Scientist: A tryptophan sits in a helix at this site on a bacterial DUF433 domain-containing protein, and a nanobody is modelled against it.

Target: MTQLLRLAQVDSERVETMLNTLWNSYPGLLGELAIAAVDQEQLSVDKCAEILKISTDEVDRRLLEFRKRTIKEDYDWAVVVDRDSSIAKLAESSVAVWEIVREYRKLGSVERLTETFPSLPKSELAAALVYAEQHPAEIEDQISKYESILRKKRSEYPFMK

Starting nanobody: DVQLVESGGGLVQPGGSLRLSCAASGFTISDYTTGWFRQAPGKEREFIGAIRGSDGSIFYAVSEWGRFTISRDNSKNTLYLQMNSLRPEDTAVYYCAASEDPSSIRRRRYDYWGQGTLVTVSS

Predicted starting complex, target first:
């Protein structure tokens, strides 16, 4: 499995050829290989969606599930709680989970999040999203408080965005 | 010689409290990231929380949030773990650890470990 993906890292056309070959022999395996290829940037989300005949949103959902399975020993403490603020944060960077979730809501995928958070591993971004799924009221409250502050600043300083 | 020595473990009733100490020698505790871990029999070592060396901020594992408090006394070069509302599942060997990387709190970054102190929570 891993060797097939390494051979295909040359270009996306080669990855597509390999996946089409496996389609007829191992149709249940095609989904796993396609998602793994997207995770390794050997296949685009759009092309993966076309090959598997699913939406790009479903590809993004399967990518998140794939990444959750590959976050082994780091998942349990990739997200920590800051004592003073009680805010959940990524352990290494101190980036708050609610910030990541707020950007995720705008952007729709972990792939797009790397444009905002280029130094954060995709697995840590995925861990933040899992934390938010487990603590939805906490994260919503934090996002709402931040957006309330922004609305107040915009009304006081209308030249600001 | 860098050493970390935990103390304060023992038998405690469910719902009880216990304070663990970690005396450091051979380095200044406030210059390092220092933290607490535990390991129950047959389980992998778990992160409890840490004080980040670079800025003194204190972080806890999500699962431990609310019952445990980490602190230190720099004049005694000692790290503490205050444990409240103890449950039988808190039974474990508790370890303190120190990292030469003052900015990281990840488990793989700890260079020095104590011998551990046993905490048993049982009626």
């Amino acid at each position: 499995m891993t060797q097939l993906l390494r051979l295909a890292q040359v270009d996306s056309e080669r990855v597509e050829t390999m996946l089409n070959t496996l389609w007829n022999s191992y149709p249940g395996l095609l989904g796993e290989l396609a998602i793994a290829a997207v995770d390794q940037e050997q296949l685009s989300v759009d092309k993966c969606a076309e090959i598997l005949k699913i939406s790009t949103d479903e590809v993004d959902r399967r990518l998140l599930e794939f990444r959750k399975r590959t976050i082994k020993e780091d998942y349990d403490w990739a997200v920590v709680v800051d004592r003073d603020s009680s805010i959940a944060k990524l352990a290494e960077s101190s980036v708050a989970v609610w910030e990541i979730v707020r950007e995720y809501r705008k952007l729709g995928s972990v792939e797009r999040l790397t444009e905002t958070f280029p130094s954060l591993p995709k697995s840590e971004l995925a861990a933040a999203l899992v934390y938010a799924e487990q603590h939805p009221a906490e994260i919503e409250d934090q996002i709402s408080k931040y957006e309330s502050i922004l609305r107040k600043k915009r009304s006081e300083y209308p030249f600001m965005k | 010689d860098v050493q970390l020595v935990e103390s304060g473990g023992g038998l405690v009733q469910p719902g009880g409290s216990l304070r663990l100490s970690c005396a450091a020698s051979g380095f200044t505790i406030s210059d390092y990231t220092t933290g607490w871990f535990r390991q129950a029999p047959g389980k992998e070592r778990e992160f409890i929380g840490a004080i980040r060396g670079s800025d003194g901020s204190i972080f806890y594992a999500v699962s431990e949030w609310g019952r445990f408090t980490i602190s230190r006394d720099n004049s005694k070069n000692t790290l503490y773990l205050q444990m409240n509302s103890l449950r039988p599942e808190d039974t474990a060997v508790y370890y303190c650890a120190a990292s030469e990387d003052p900015s990281s709190i990840r488990r793989r970054r700890y260079d020095y470990w104590g011998q551990g102190t046993l905490v048993t929570v049982s009626s």

Numbering is sequential along each chain, with no antibody scheme. How do they meet?

Colleague: The binder's framework and CDR3 touch that tryptophan, W77, while binder I58 and Y60 pair backbones with target R83 and V81. Every structure and binding effect here is inferred by computation, not observed.

Scientist: What is the expected outcome of F59M/I105L/R107P? In CDR2, F59 touches target V80 and D82. In CDR3, I105 touches target V80 and A91, while R107 meets W77 and salt-bridges E73.

Colleague: Predicted binding improves, making this the running best. The packing partners remain, the bridge goes, and L105 gains a backbone hydrogen bond to target E92. Proline may also stiffen the loop, but no replacement can take sole credit.

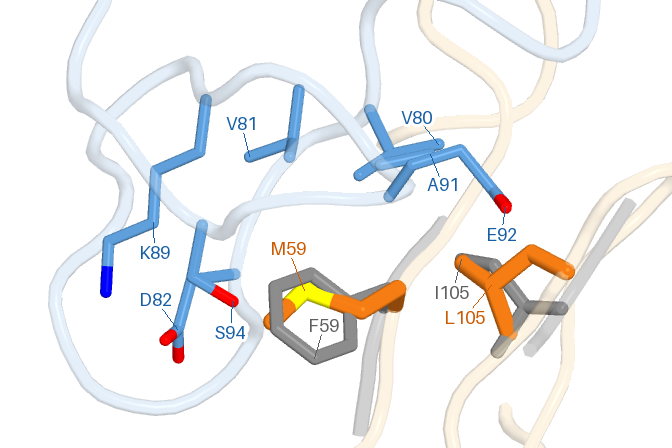
F59M and I105L near target V80, D82, A91 and E92, with old side chains gray, new ones orange and target residues blue. Dashes in these pictures mark polar contacts in a single prediction; a bond that most other predictions lack is treated as absent in the text.

Scientist: How does binding shift with M59G/R106N? M59 rests on target V80 and D82; R106 touches target W77 and E92 and salt-bridges E124.

Colleague: Sharply downward, in the prediction. No reliable pose emerges, so new contacts are unknown. Glycine presumably sacrifices packing, and asparagine the positive charge facing two glutamates.

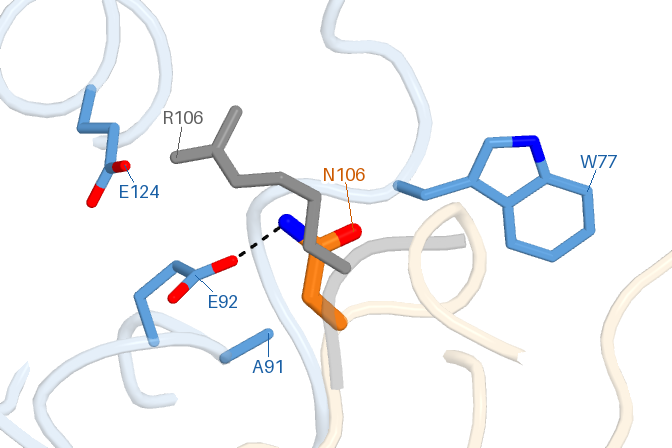
R106N near target W77, E92 and E124.

Scientist: What's the likely effect of S104Y/L105N? Both original CDR3 residues hydrogen-bond to target E92, and L105 contacts V80 and A91.

Colleague: A large predicted loss, with placement uncertain. Tyrosine may crowd serine's space, while polar asparagine would suit leucine's nonpolar patch poorly.

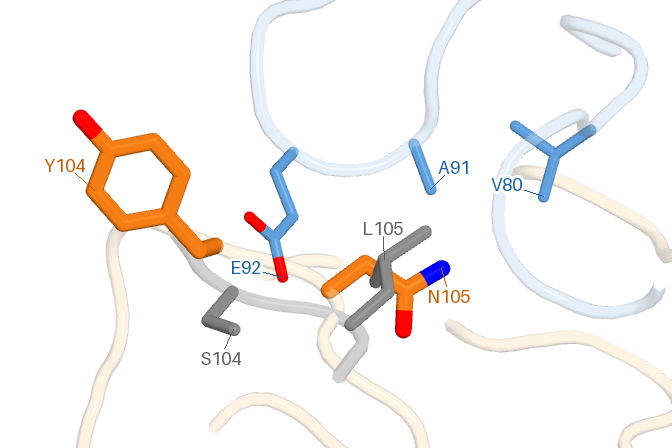
S104Y/L105N near target V80, A91 and E92.

Scientist: Is complex formation favoured by R52L/I58T in CDR2? R52 hydrogen-bonds to target S94 and the A91 backbone; I58 lies against target R83.

Colleague: Strongly disfavoured, as modelled, with no dependable arrangement. Leucine's side chain cannot donate arginine's hydrogen bonds, and threonine may cover less of R83.

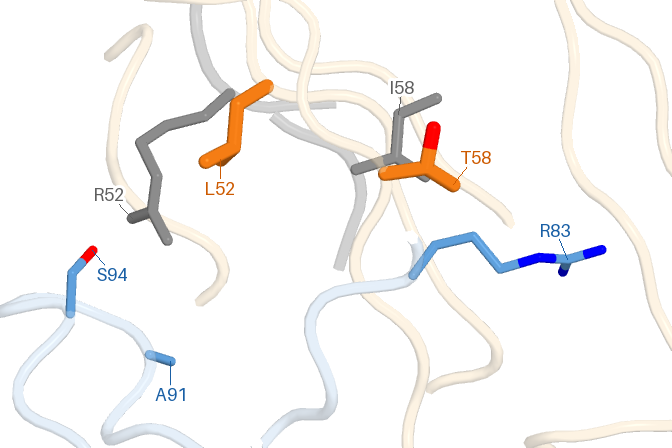
R52L/I58T near target R83, A91 and S94.

Scientist: Judge S104T/L105Y, at the contacts with target E92, V80 and A91: does binding drop?

Colleague: Yes, predicted binding drops steeply, and the pose is unresolved. Threonine keeps a hydroxyl, but both replacements add bulk where the loop may have little room.

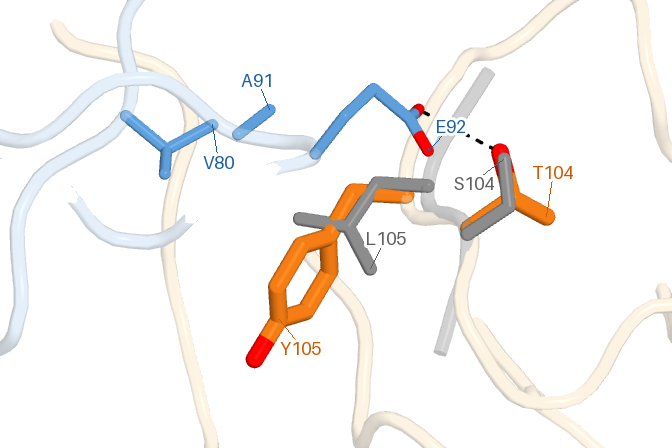
S104T/L105Y beside target V80, A91 and E92.

Scientist: Rate R52L/S104T/R106S: helps, hurts, or neutral? The old residues make polar links to target A91, S94, E92 and E124.

Colleague: It hurts predicted binding badly, leaving no trustworthy contacts. Removing two arginines plausibly weakens attraction to this acidic region.

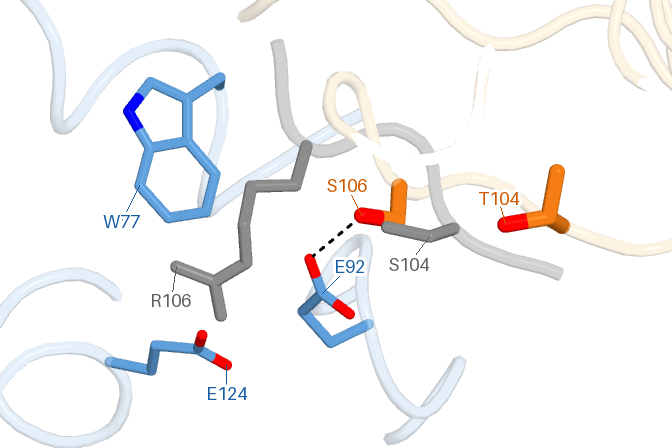
S104T and R106S near target W77, E92 and E124.

Scientist: What should I expect from I58Y/R106F? I58 meets target R83, and R106 reaches target W77, E92 and E124.

Colleague: Much weaker computed binding, without a credible pose. Phenylalanine could in principle stack on tryptophan, but offers the glutamates no charge. The tyrosine's share is unclear.

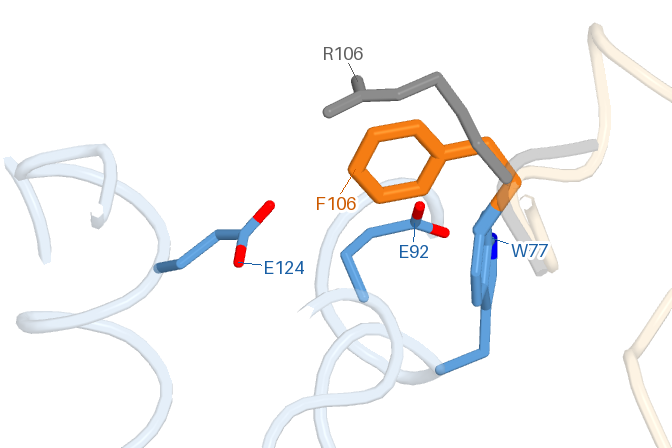
R106F near target W77, E92 and E124.

Scientist: Can you tell me how binding shifts with R52V/I58Y/M59I? These CDR2 positions touch target A91 and S94, R83, and V80 and D82, respectively.

Colleague: Downward, as predicted. Y58 preserves both the backbone bond and packing with target R83. However, V52 has no lasting contact, I59 retains only target V80, and binder L105 loses V80. Those losses seem likelier causes than the tyrosine.

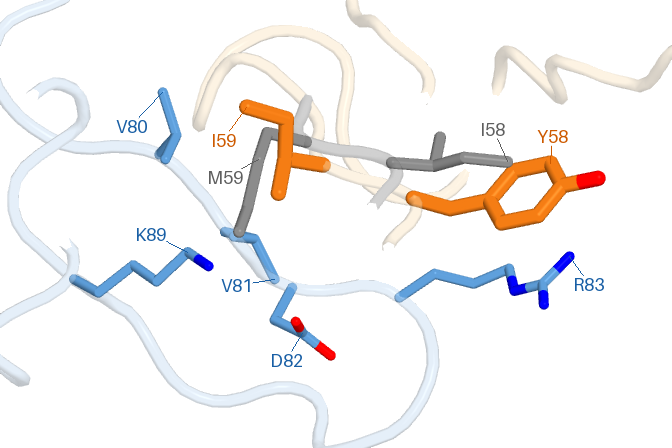
I58Y and M59I near target V80, D82 and R83.

Scientist: What is L105K/P107D likely to do? L105 lies against target V80 and A91, and P107 against target W77.

Colleague: A heavy loss is predicted, and the mutant cannot be placed reliably. Burying charges against these largely nonpolar residues is probably costly.

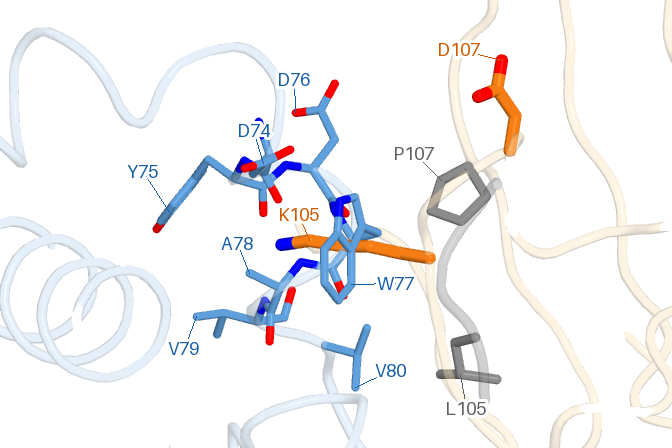
L105K/P107D laid onto the earlier design's pose, near target D76, W77 and V80.

Scientist: Does I58E/M59E/P107V favour or disfavour the complex? The originals touch target R83, V80 and D82, and W77, respectively.

Colleague: It strongly disfavours the modelled complex, whose geometry becomes doubtful. E59 might repel target D82, and valine would release proline's constraint on the loop.

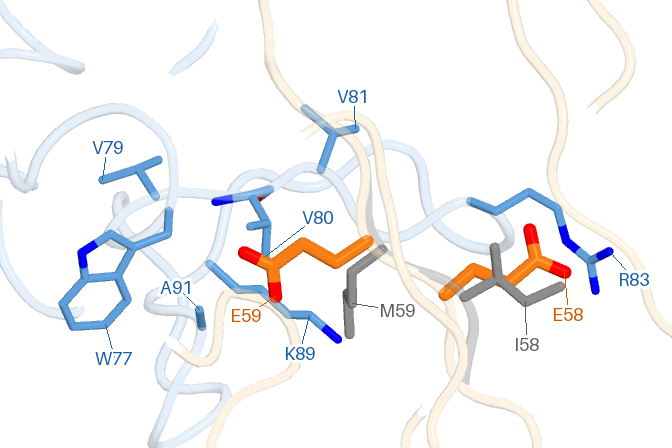
I58E and M59E laid onto the earlier design's pose, near target V80, V81 and R83.

Scientist: L105 contacts target V80, A91 and E92; R106 contacts target W77, E92 and E124. Does binding drop with L105F/R106Y?

Colleague: Yes, greatly, by the prediction, with no settled pose. Two rings may be too bulky here, and a positive charge also disappears.

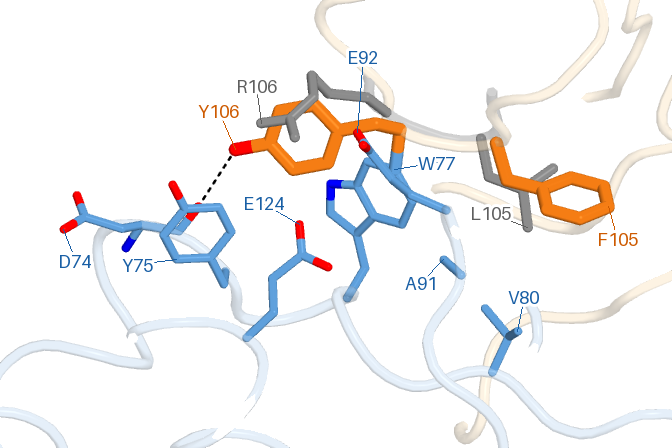
L105F/R106Y near target W77, V80, A91 and E92.

Scientist: How do you rate R52S/S103H/S104I? R52 bonds to target A91 and S94, and S104 to target E92; binder S103 has no regular partner.

Colleague: It hurts severely in the prediction, and the interface is undefined. Serine is probably too short to replace arginine, while isoleucine lacks the hydroxyl for E92.

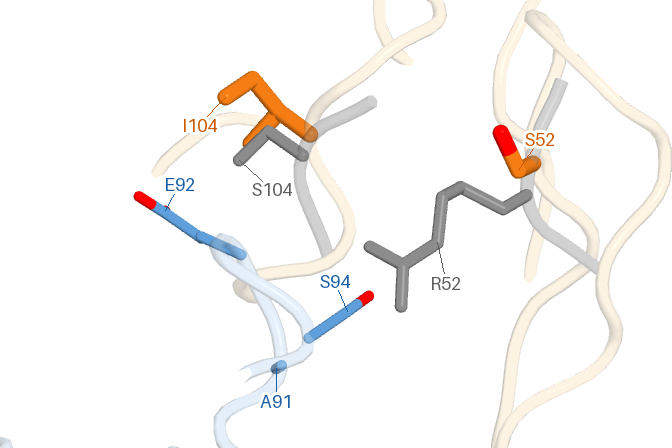
R52S and S104I near target A91, E92 and S94.

Scientist: What outcome is expected for M59K/S104K/R106N? M59 covers target V80 and D82, S104 bonds to target E92, and R106 meets target W77, E92 and E124.

Colleague: Greatly diminished predicted binding, with no convincing placement. Adding lysines near acidic residues apparently cannot make up for the original side chains.

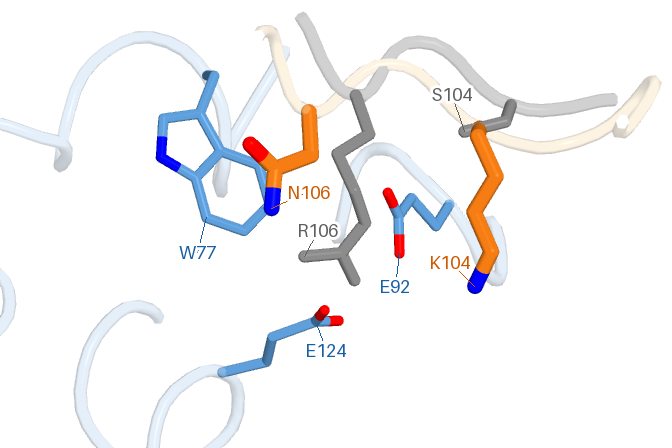
S104K and R106N near target W77, E92 and E124.

Scientist: Does binding shift with P102T/R106K? P102 in CDR3 has no persistent contact, while R106 touches target W77 and E92 and bridges to E124.

Colleague: Predicted binding shifts upward, and this becomes the running best. T102 has no steady partner either. K106 keeps the W77 and E92 contacts without the E124 bridge, suggesting that a long, positive side chain matters more than that pairing. T102 could also contribute through loop shape.

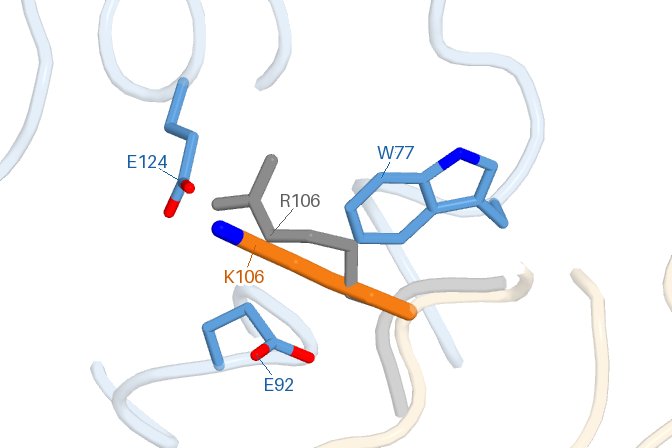
R106K near target W77, E92 and E124.

Scientist: What's the likely effect of R52L/L105K? R52 bonds to target A91 and S94; L105 now touches just target A91 and E92.

Colleague: A large computed loss, with contacts too uncertain to describe. It probably combines missing hydrogen bonds with a charge on a nonpolar patch.

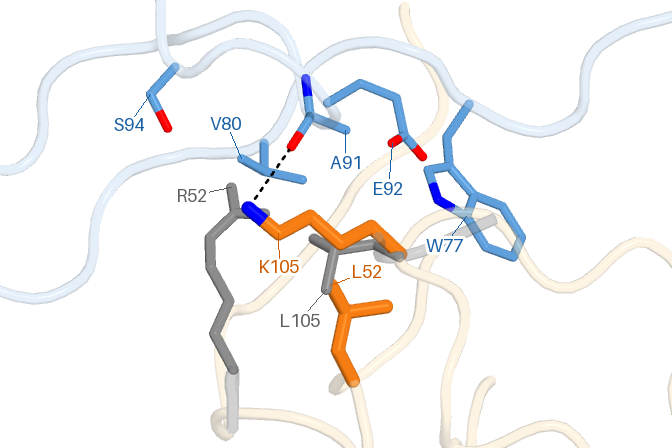
R52L/L105K near target A91, E92 and S94.

Scientist: Is complex formation favoured by G53A/D111Q? Neither G53 in CDR2 nor D111 in CDR3 consistently touches the target.

Colleague: Favoured, in the prediction, so both join the running best. Neither new residue makes steady contact, but framework F47 gains a backbone hydrogen bond to target D76. The effect seems indirect, and the contacts don't show how it arises.

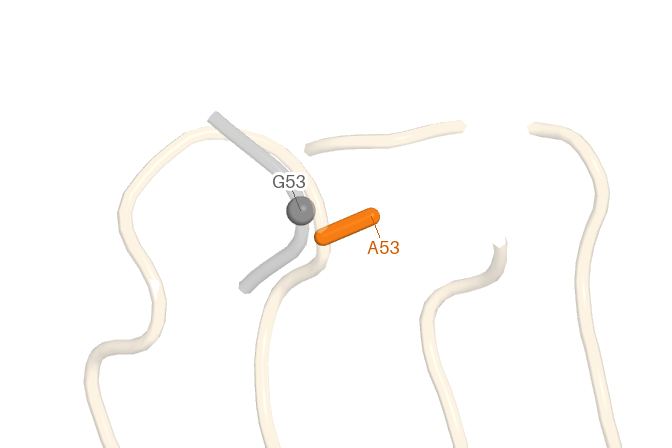
G53A, with no target residue close enough to draw.

Scientist: Judge R52S/L105N: does binding drop? R52 now bonds only to target A91's backbone, and L105 contacts target A91 and E92.

Colleague: Yes, modelled binding falls sharply, leaving no clear pose. Serine probably cannot reach that backbone, and asparagine gives up nonpolar packing.

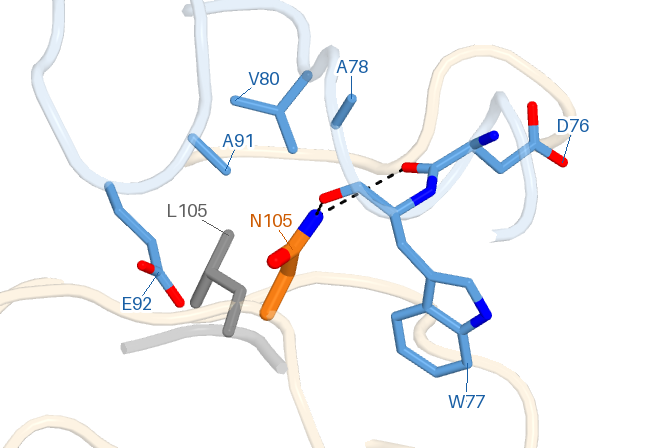
L105N near target V80, A91 and E92.

Scientist: Which design is best overall?

Colleague: The one carrying G53A/F59M/P102T/I105L/R106K/R107P/D111Q. Its predicted binding is far better than the start's, with moderate confidence in the interface.

Its sequence: DVQLVESGGGLVQPGGSLRLSCAASGFTISDYTTGWFRQAPGKEREFIGAIRASDGSIMYAVSEWGRFTISRDNSKNTLYLQMNSLRPEDTAVYYCAASEDTSSLKPRRYQYWGQGTLVTVSS

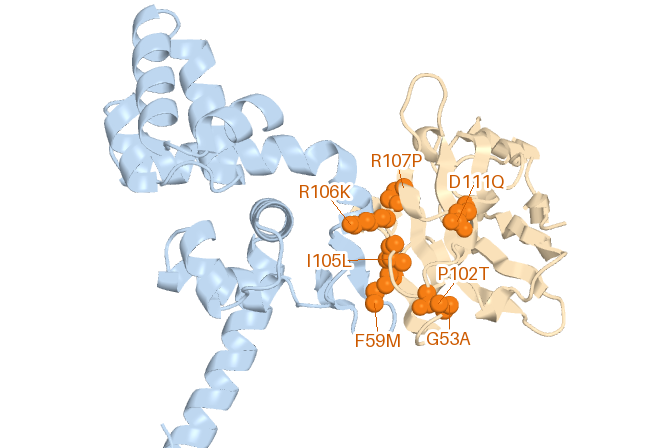
The final complex, with the target pale blue, the binder pale orange and side chains that differ from the start as orange spheres.

Scientist: So what does this target want from a binder?

Colleague: The predictions favour backbone pairing from binder I58 and Y60 to target R83 and V81. Around it, framework F47 covers target D76 and W77, V62 meets V79 and Y131, and W65 meets V81, R83 and S86, though no mutant varies the framework.

In the binder's loops, they favour arginine at 52 to bond to target A91, methionine at 59 over V80 and D82, a small hydroxyl at 104 for E92, leucine at 105 against A91, a long positive side chain at 106 by W77 and E92, and proline at 107 against W77. Because replacements always come in groups, each preference is an inference. On that basis, avoid removing R52, enlarging S104, putting glycine or a charge at 59, making 105 polar or aromatic, or neutralising 106.